# An antibody Fv and its variants against putative nuclease p44

The starting design was an antibody Fv that lay across helices, loops and a short strand of putative nuclease p44 from Actinomycetes. All structures and outcomes here were computed, and none was measured in the laboratory.

Target: MAEIRENPIERHLLTQCRAHGFLCLKFISPARGGIPDRIVVTSGTHGTVFVEVKRPGEEPDPRQRATHAKMRRFGAEVYVVNSYTAVEHLMQYLSGASNAAQTKQSA

Starting design: VH: QVQLVQSGAEVKKPGSSVKVSCKASGGIFGLYYIHWVRQAPGQGLEWIGRIDGDNGKTNYNQKFKGRATITADKSTSTAYMELSSLRSEDTAVYYCARDNIITYLGFLYWGQGTLVTVSS VL: QIQLTQSPSSLSASVGDRVTITCSASSSLGYIYWYQQKPGKAPKAWIYYTDSLESGVPSRFSGSGSGTDYTLTISSLQPEDFATYYCQQDYSYPYTFGGGTKVEIK

Predicted structure:
């Protein structure tokens, strides 16, 4: 098995989604590359969003960014998390009403 | 409110170095890349490089690698760009700009610019 | 590195005119950014991901394109639109800008 170590960012996302009452599902698209690997289902104004999970400090590659851009043009919310800070900020943003001030600061 | 405030204009002699600062307020510094972009008088924009506000990792335009050094102080939310071995062709306005690492929406916020003049 | 060639380099137009600016990339891209810059000021983010307007950008602006060819269009030019417009790519390092298109008062 080439992958021998779990991604701590992905583990943190799962834990934080559970803590915030969000459903974090694995998303697989065998026919299209660059699709985010997680769907996060929230109860707030953001509804269901896509999350690209990277290893610490890793960036989405250009093909992922192009796919994300296309998804956003069709109305999808697409986010990238590559640090504990990014995950925690995303959770606050997706919670909406309880964290409006923090959400505006991060935009 | 998001704001990027840069250090003041500098006049330098050829062969010297300059270090420009960019203090970022508003938001969490570790969620941003700070980019450096320059503009020679009457010319277009040229990307120098960037720094990750969370882990300090840098990426440079190869044209400037070896002369440009980008650093950050997370505790003061300040990024720095140092350019060494200055030449007259380095005369430009130097901008810092911020990109959000969660959304990748482009350079949404820019500093006011710092004029660096290199003259003999 | 990816070169971005803007056309025209400058143009003169009257208030109310339709203006189209092009940006051609030396290799295929997935999207482009546009920035507006007025004299003595920093660039302002204007259009991201080809066709999405930044907050506060008037609806008379639009973007389109794919692959190597991208456009910014102003449907009815207004006095506040006289500026230089730059395209930019972040598809590969180094990030590059187009040479700019200066829109001037006729």
């Amino acid at each position: 098995m080439a992958e021998i170590r779990e991604n701590p960012i992905e583990r943190h996302l799962l834990t934080q989604c559970r803590a915030h009452g969000f459903l974090c599902l694995k998303f697989i698209s065998p026919a299209r590359g660059g699709i985010p690997d997680r769907i996060v289902v929230t109860s707030g104004t953001h509804g269901t969003v896509f999350v690209e999970v990277k290893r610490p400090g890793e960036e989405p590659d250009p093909r992922q960014r192009a796919t994300h851009a296309k998804m956003r043009r069709f109305g999808a919310e697409v986010y990238v998390v590559n640090s504990y800070t990014a995950v925690e900020h995303l959770m606050q943003y997706l919670s909406g009403a309880s964290n409006a001030a923090q959400t505006k600061q991060s935009a | 409110q998001v704001q990027l405030v840069q250090s003041g204009a500098e006049v330098k002699k050829p062969g010297s170095s300059v270090k420009v600062s960019c203090k970022a307020s508003g938001g969490i510094f570790g969620l941003y890349y700070i980019h450096w972009v320059r503009q020679a008088p009457g010319q277009g924009l040229e990307w120098i490089g960037r720094i990750d506000g969370d882990n300090g990792k840098t990426n440079y335009n190869q044209k400037f690698k070896g002369r440009a050094t980008i650093t950050a102080d997370k505790s003061t939310s300040t990024a720095y760009m140092e350019l060494s071995s200055l030449r007259s062709e380095d005369t430009a306005v130097y901008y810092c700009a911020r990109d959000n690492i969660i959304t990748y929406l482009g350079f949404l916020y820019w500093g006011q610019g710092t004029l660096v003049t290199v003259s003999s | 590195q990816i070169q971005l060639t803007q056309s025209p380099s400058s143009l003169s137009a009257s208030v109310g005119d339709r203006v189209t600016i092009t940006c051609s990339a030396s290799s295929s891209l997935g999207y482009i950014y546009w920035y507006q810059q007025k004299p003595g000021k920093a660039p302002k983010a204007w259009i991201y991901y080809t066709d999405s307007l930044e907050s506060g950008v008037p609806s008379r602006f639009s973007g389109s394109g794919s692959g190597t060819d991208y456009t910014l269009t102003i449907s009815s030019l207004q006095p506040e639109d006289f500026a230089t417009y730059y395209c930019q790519q972040d598809y590969s390092y180094p990030y590059t800008f187009g040479g700019g298109t200066k829109v001037e008062i006729k």

Numbering is sequential along each chain. Antibody residues are marked VH or VL, and unmarked residues belong to the target.

CDR-H3 met the strand, where VH Ile102 hydrogen-bonded backbone to backbone with Val80 and VH Tyr104 lay against Pro60, Arg65 and Val80. CDR-H1 covered the helix bearing Thr85, Ala86 and His89, while the VL loops followed the helical surface from Pro62 to Arg73. Salt bridges joined VH Arg50 to Glu59, VL Asp90 to Arg65 and VL Asp51 to Arg73. Each trial was compared with the working design, the best variant up to that point.

## Trial 1: VL p.Gly30Tyr

VL Gly30, in CDR-L1, only grazed Ala66 and Arg73. With tyrosine, the modelled interaction became much stronger, and the mutation was kept. The ring rested on Pro62, Arg63 and Ala66, probably burying helical surface that glycine had left exposed.

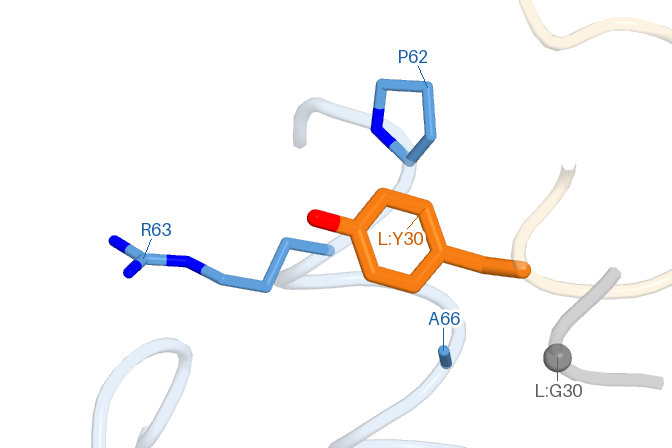
VL p.Gly30Tyr beside Pro62, Arg63 and Ala66, with the old residue gray, the new orange and the target blue. Dashes in these pictures mark polar contacts in a single prediction; the text follows the consensus of the predictions, so the two can differ.

## Trial 2: VH p.Tyr104Gly / VL p.Tyr30Gly

Glycine replaced VH Tyr104, which touched Pro60, Arg65 and Val80, and VL Tyr30, which covered Pro62, Arg63 and Ala66. The modelled interaction weakened greatly. No reliable pose emerged, so lost aromatic packing is only a plausible explanation.

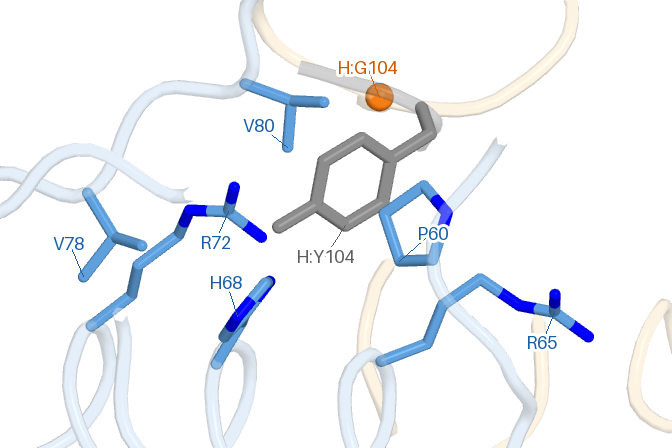
VH p.Tyr104Gly with Pro60, Arg65 and Val80.

## Trial 3: VH p.Tyr104Gly / VL p.Asp51Ser

The same VH mutation accompanied replacement of VL Asp51, the CDR-L2 partner of Arg73. A much weaker modelled interaction resulted. VH Gly104 made no lasting contact, and VL Ser51 exchanged the salt bridge for a hydrogen bond. Either loss could have contributed.

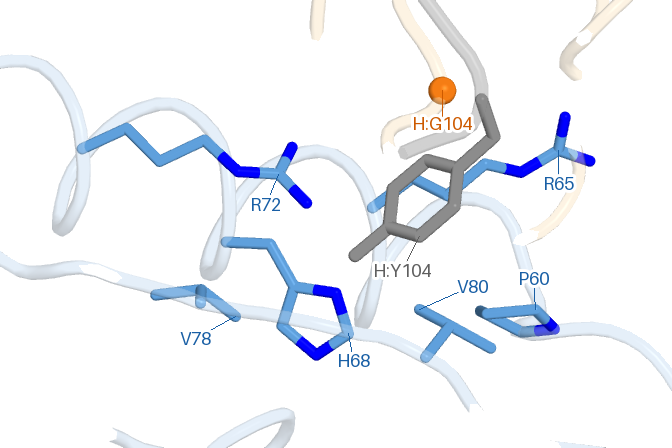
VH p.Tyr104Gly amid Pro60, Arg65, His68 and Val80.

## Trial 4: VH p.Leu31Val / VL p.Tyr30Gly

VH Leu31, against Thr85, Ala86 and His89, was shortened, and VL Tyr30 lost its ring beside Pro62. The modelled interaction got weaker. Valine kept the same partners while glycine had no stable contact, suggesting that the missing ring mattered more.

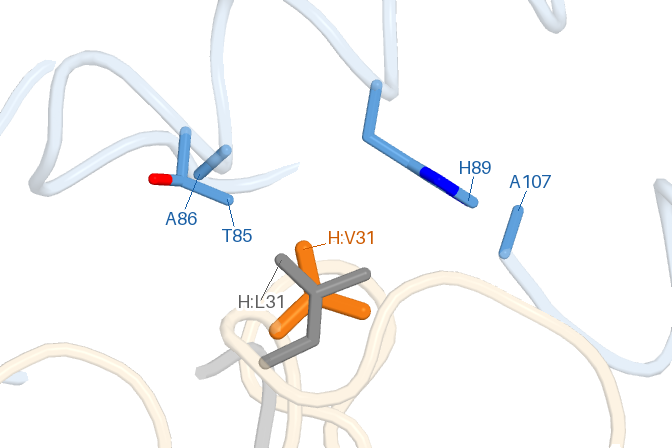
VH p.Leu31Val with Thr85, Ala86 and His89.

## Trial 5: VH p.Ile102Leu / VL p.Tyr93Lys

VH Ile102 touched Tyr79 and Ala86 besides bonding to Val80, while VL Tyr93, in CDR-L3, scarcely reached Glu59. Together the mutations strengthened the modelled interaction, and both entered the working design. Leucine kept the backbone bond and met Ala86 and His89; lysine formed a salt bridge with Glu59. Better fit, charge pairing or both may have helped.

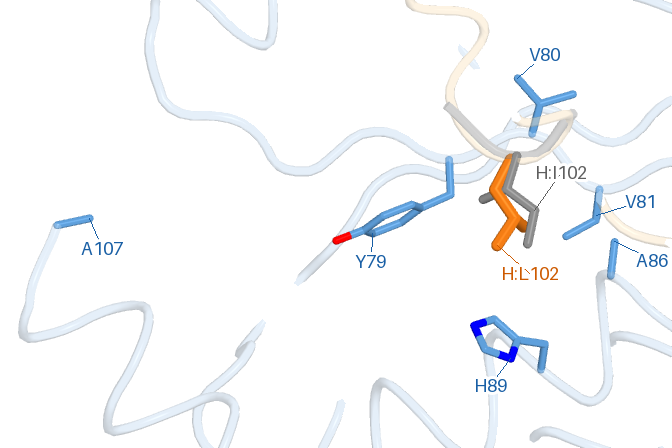
VH p.Ile102Leu with Tyr79, Val80, Ala86 and His89.

## Trial 6: VL p.Tyr30Glu / VL p.Tyr91Leu

Both tyrosines lay against Pro62, with VL Tyr30 extending to Arg63 and Ala66. Their replacement left the modelled interaction far weaker. Both new residues still touched Pro62, and glutamate paired with Arg63 but lost Ala66. The salt bridge apparently could not make up for the broad rings.

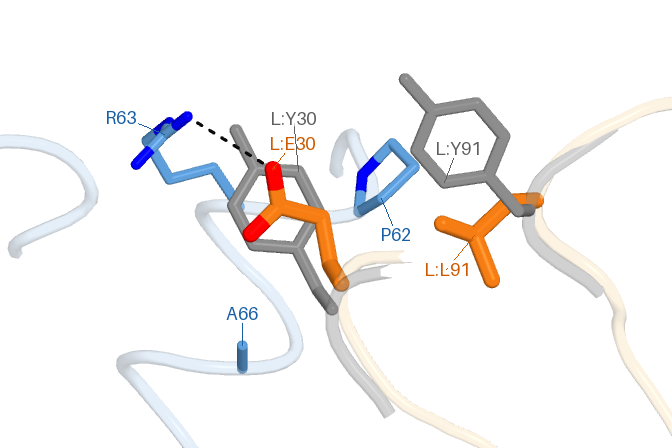
VL p.Tyr30Glu / VL p.Tyr91Leu with Pro62, Arg63 and Ala66.

## Trial 7: VH p.Leu31Val / VL p.Tyr30Gly

The mutations of trial 4 recurred in the updated working design, altering the residues over Thr85 and Pro62 respectively. This time the modelled interaction was much weaker. Valine again retained its partners, and glycine merely brushed Ala66. The contacts did not explain the larger penalty.

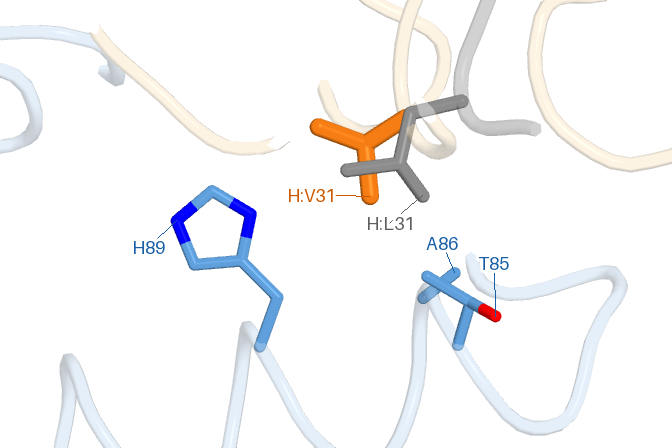
VH p.Leu31Val beside Thr85, Ala86 and His89.

## Trial 8: VH p.Tyr104Asp

VH Tyr104 now spanned Glu59, Pro60, Arg65 and Val80. Aspartate weakened the modelled interaction. It formed a salt bridge with Arg65 but lost the other partners, and the pose shifted, with VH Leu102 leaving Ala86. This site seemed to need bulk more than charge.

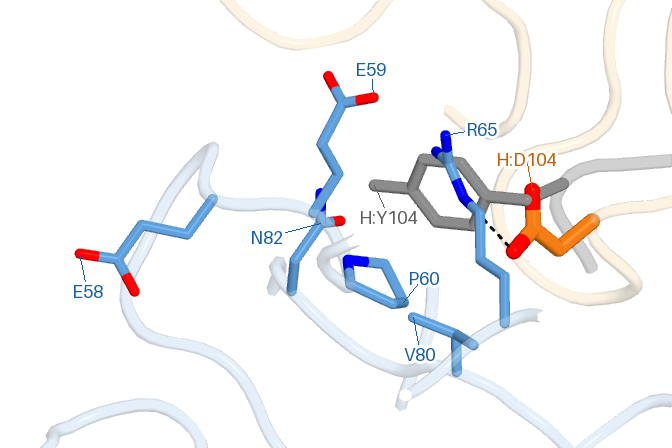
VH p.Tyr104Asp with Glu59, Pro60, Arg65 and Val80.

## Trial 9: VH p.Leu102Phe / VH p.Tyr104Val

VH Leu102, bonded to Val80 and touching Ala86 and His89, was enlarged, while VH Tyr104, between Pro60 and Val80, was reduced. The modelled interaction weakened sharply. In a shifted pose, phenylalanine touched Val80 but its backbone bonded to Arg72 instead, and valine reached only Arg65. CDR-H3 had probably slipped out of register with the strand.

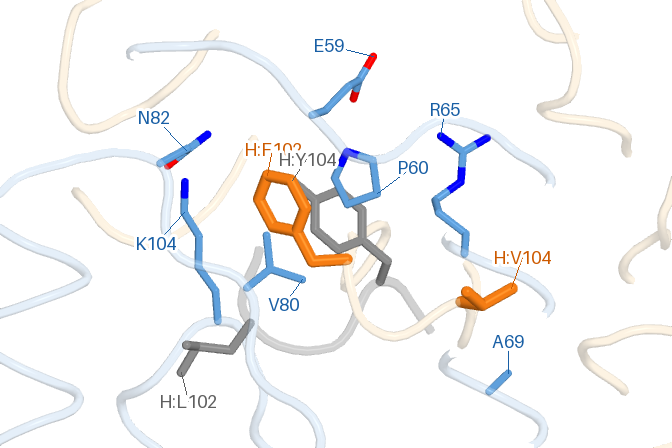
VH p.Leu102Phe / VH p.Tyr104Val near Arg65 and Val80, with the old binder overlaid on the new pose.

## Trial 10: VL p.Tyr30Val

Valine replaced the ring covering Pro62, Arg63 and Ala66, and the modelled interaction became weaker. It reached only Pro62, and neighbouring VL Tyr31 lost Ala66. A short hydrophobic side chain apparently lacked the necessary reach.

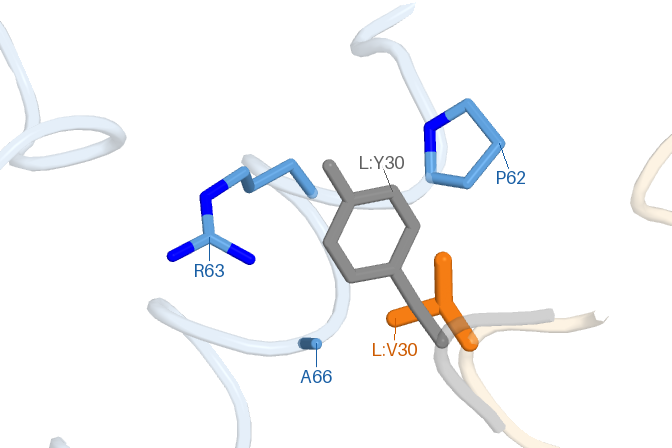
VL p.Tyr30Val with Pro62, Arg63 and Ala66.

## Trial 11: VL p.Tyr49Trp / VL p.Lys93Asn

VL Tyr49, in CDR-L2, rested on Arg65 and Ala69, and VL Lys93 paired with Glu59. Mutating both made the modelled interaction much weaker. Tryptophan met Ala69 and Arg72, asparagine lost the salt bridge, and VH Tyr104 traded Glu59 and Pro60 for His68. Both lost charge pairing and rearranged packing were possible causes.

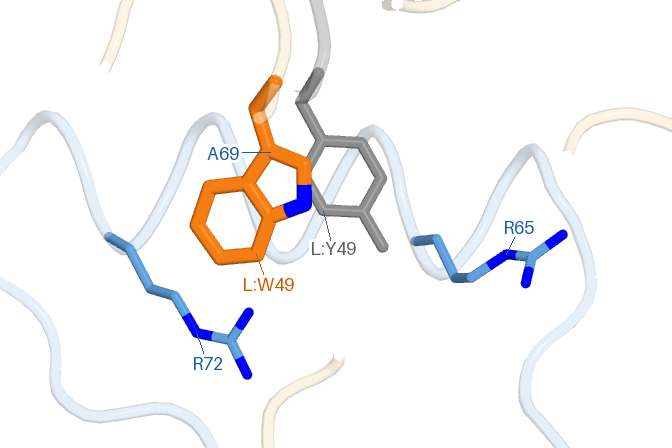
VL p.Tyr49Trp with Arg65, Ala69 and Arg72.

## Trial 12: VL p.Tyr31Asp

VL Tyr31, in CDR-L1, lay along Pro62, Arg65 and Ala66. The modelled interaction lost strength with aspartate, which only skimmed Ala66 and Arg73. The small carboxylate probably gave up buried surface without finding a firm ionic partner.

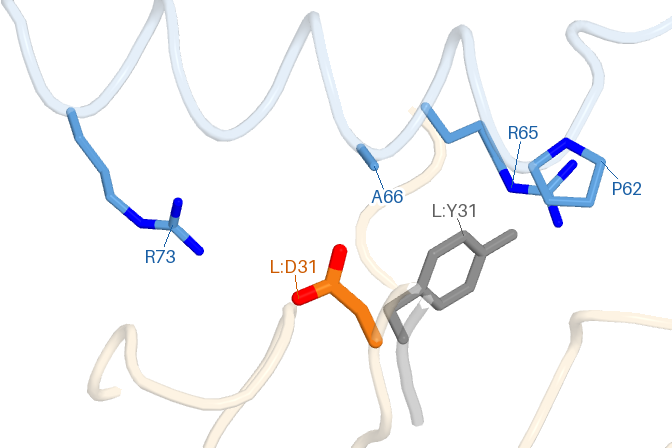
VL p.Tyr31Asp with Pro62, Arg65, Ala66 and Arg73.

## Trial 13: VL p.Tyr49Asp

Aspartate took the place of the ring on Arg65 and Ala69. The modelled interaction was far weaker. The new residue kept Ala69 and paired with Arg73, but the pose moved and VH Leu102 lost its backbone bond to Val80. The ring may have helped position the whole Fv.

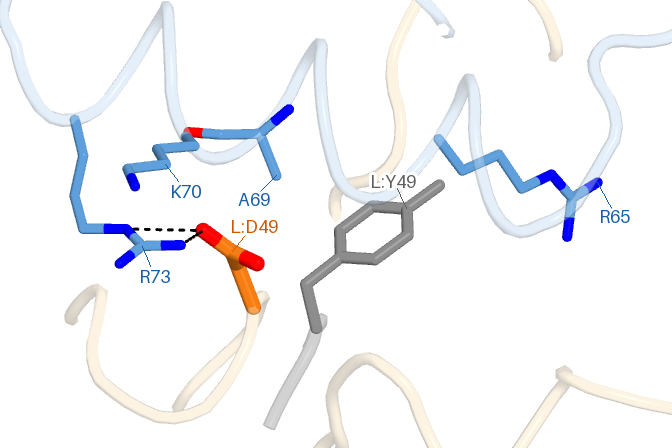
VL p.Tyr49Asp with Arg65, Ala69 and Arg73.

## Trial 14: VL p.Tyr49Glu

The same tyrosine, over Arg65 and Ala69, became glutamate. This also weakened the modelled interaction greatly. Glutamate touched Ala69 and formed a salt bridge with Arg72. Both acids had found an arginine while losing Arg65, suggesting that the ring's packing was worth more.

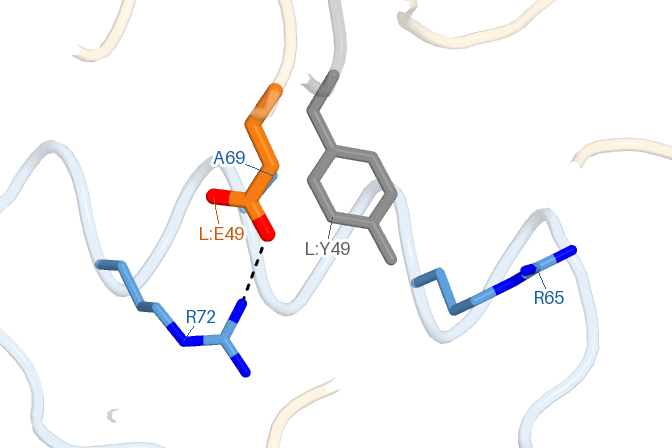
VL p.Tyr49Glu with Arg65, Ala69 and Arg72.

## Trial 15: VH p.Ile101Thr / VH p.Phe107Met

In CDR-H3, VH Ile101 lightly touched Val80 and Asn82, and VH Phe107 had no persistent target contact. The modelled interaction grew stronger, and both mutations were carried forward. The new residues were equally peripheral, so their contacts did not explain the gain; an effect on loop shape was possible.

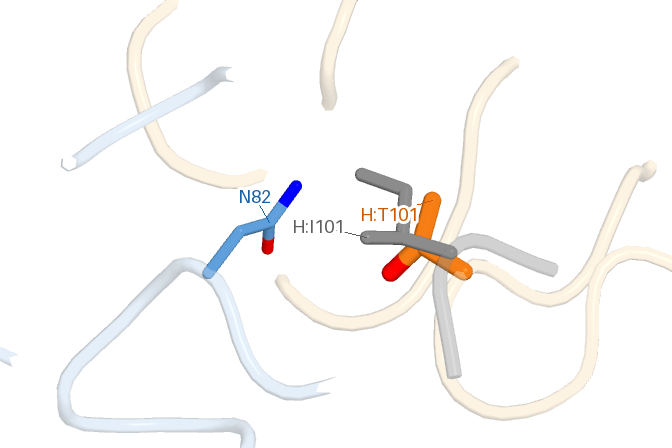
VH p.Ile101Thr beside Asn82.

## Trial 16: VH p.Leu31Phe / VH p.Thr101Ser

VH Leu31 covered Thr85, Ala86 and His89, while VH Thr101 grazed Val80 and Asn82. The pair of mutations gave a far weaker modelled interaction. Phenylalanine retained only His89, and serine brushed Val80. Polar links from VH Asp54 to Thr85, VH Tyr104 to Asn82 and VL Lys93 to Glu59 disappeared, suggesting a wider disturbance of fit.

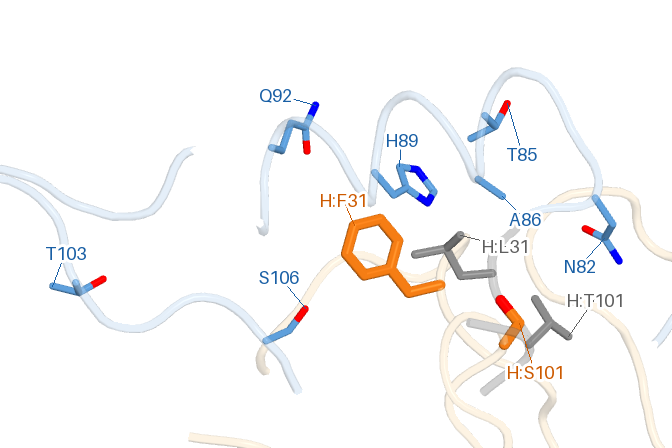
VH p.Leu31Phe / VH p.Thr101Ser with Asn82, Thr85, Ala86 and His89.

## Trial 17: VH p.Leu105Ile / VL p.Tyr95Phe

VH Leu105, in CDR-H3, made glancing contact with Arg72 and Ser106, as did VL Tyr95, in CDR-L3, with Glu59. The modelled interaction weakened. Isoleucine skimmed Arg72 and Ala107, and phenylalanine had no steady partner. Altered branching or the missing hydroxyl may have mattered, but such faint contacts left the cause unclear.

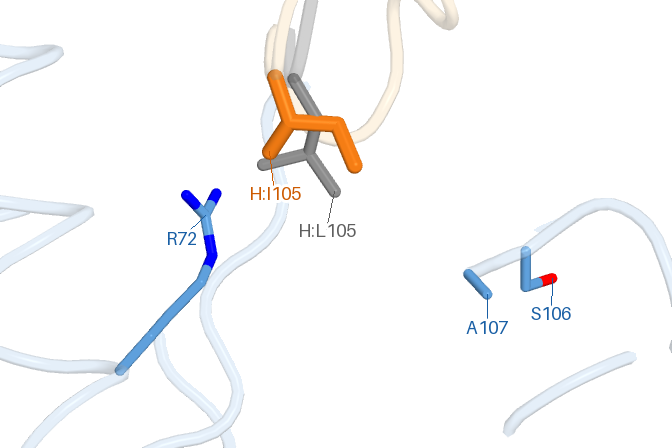
VH p.Leu105Ile with Arg72, Ser106 and Ala107.

## The resulting design and the target's preferences

The highest-ranked variant came from trial 15 and carried VH p.Ile101Thr / VH p.Ile102Leu / VH p.Phe107Met / VL p.Gly30Tyr / VL p.Tyr93Lys. Its modelled interaction was much stronger than that of the starting design, and its interface was predicted with confidence.

Final design: VH: QVQLVQSGAEVKKPGSSVKVSCKASGGIFGLYYIHWVRQAPGQGLEWIGRIDGDNGKTNYNQKFKGRATITADKSTSTAYMELSSLRSEDTAVYYCARDNTLTYLGMLYWGQGTLVTVSS VL: QIQLTQSPSSLSASVGDRVTITCSASSSLYYIYWYQQKPGKAPKAWIYYTDSLESGVPSRFSGSGSGTDYTLTISSLQPEDFATYYCQQDYSKPYTFGGGTKVEIK

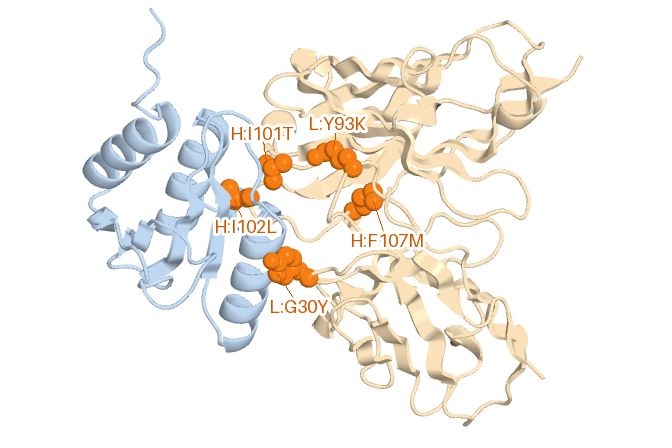
The final complex, with the target pale blue, the binder pale orange and side chains differing from the start as orange spheres.

The predictions favored tyrosines at VL 30, 31 and 49 along the helical face from Pro62 to Ala69, and at VH 104 between Pro60, Arg65 and Val80. They also favored leucines at VH 31 and 102 against Ala86 and His89, an intact backbone bond to Val80, and lysine at VL 93 opposite Glu59. Those side-chain preferences, like the ones for VH Thr101 and VH Met107, rested on paired mutations. The salt bridges from VH Arg50, VL Asp51 and VL Asp90 remained in the final design.

The predictions disfavored shrinking the interface tyrosines or exchanging them for acids, even where a new salt bridge formed. Variants with bulkier residues at VH 31, VH 102 or VL 49 also ranked poorly, although each carried a second mutation. On this arginine-rich surface, the models favored charge pairs that accompanied aromatic packing over those that replaced it.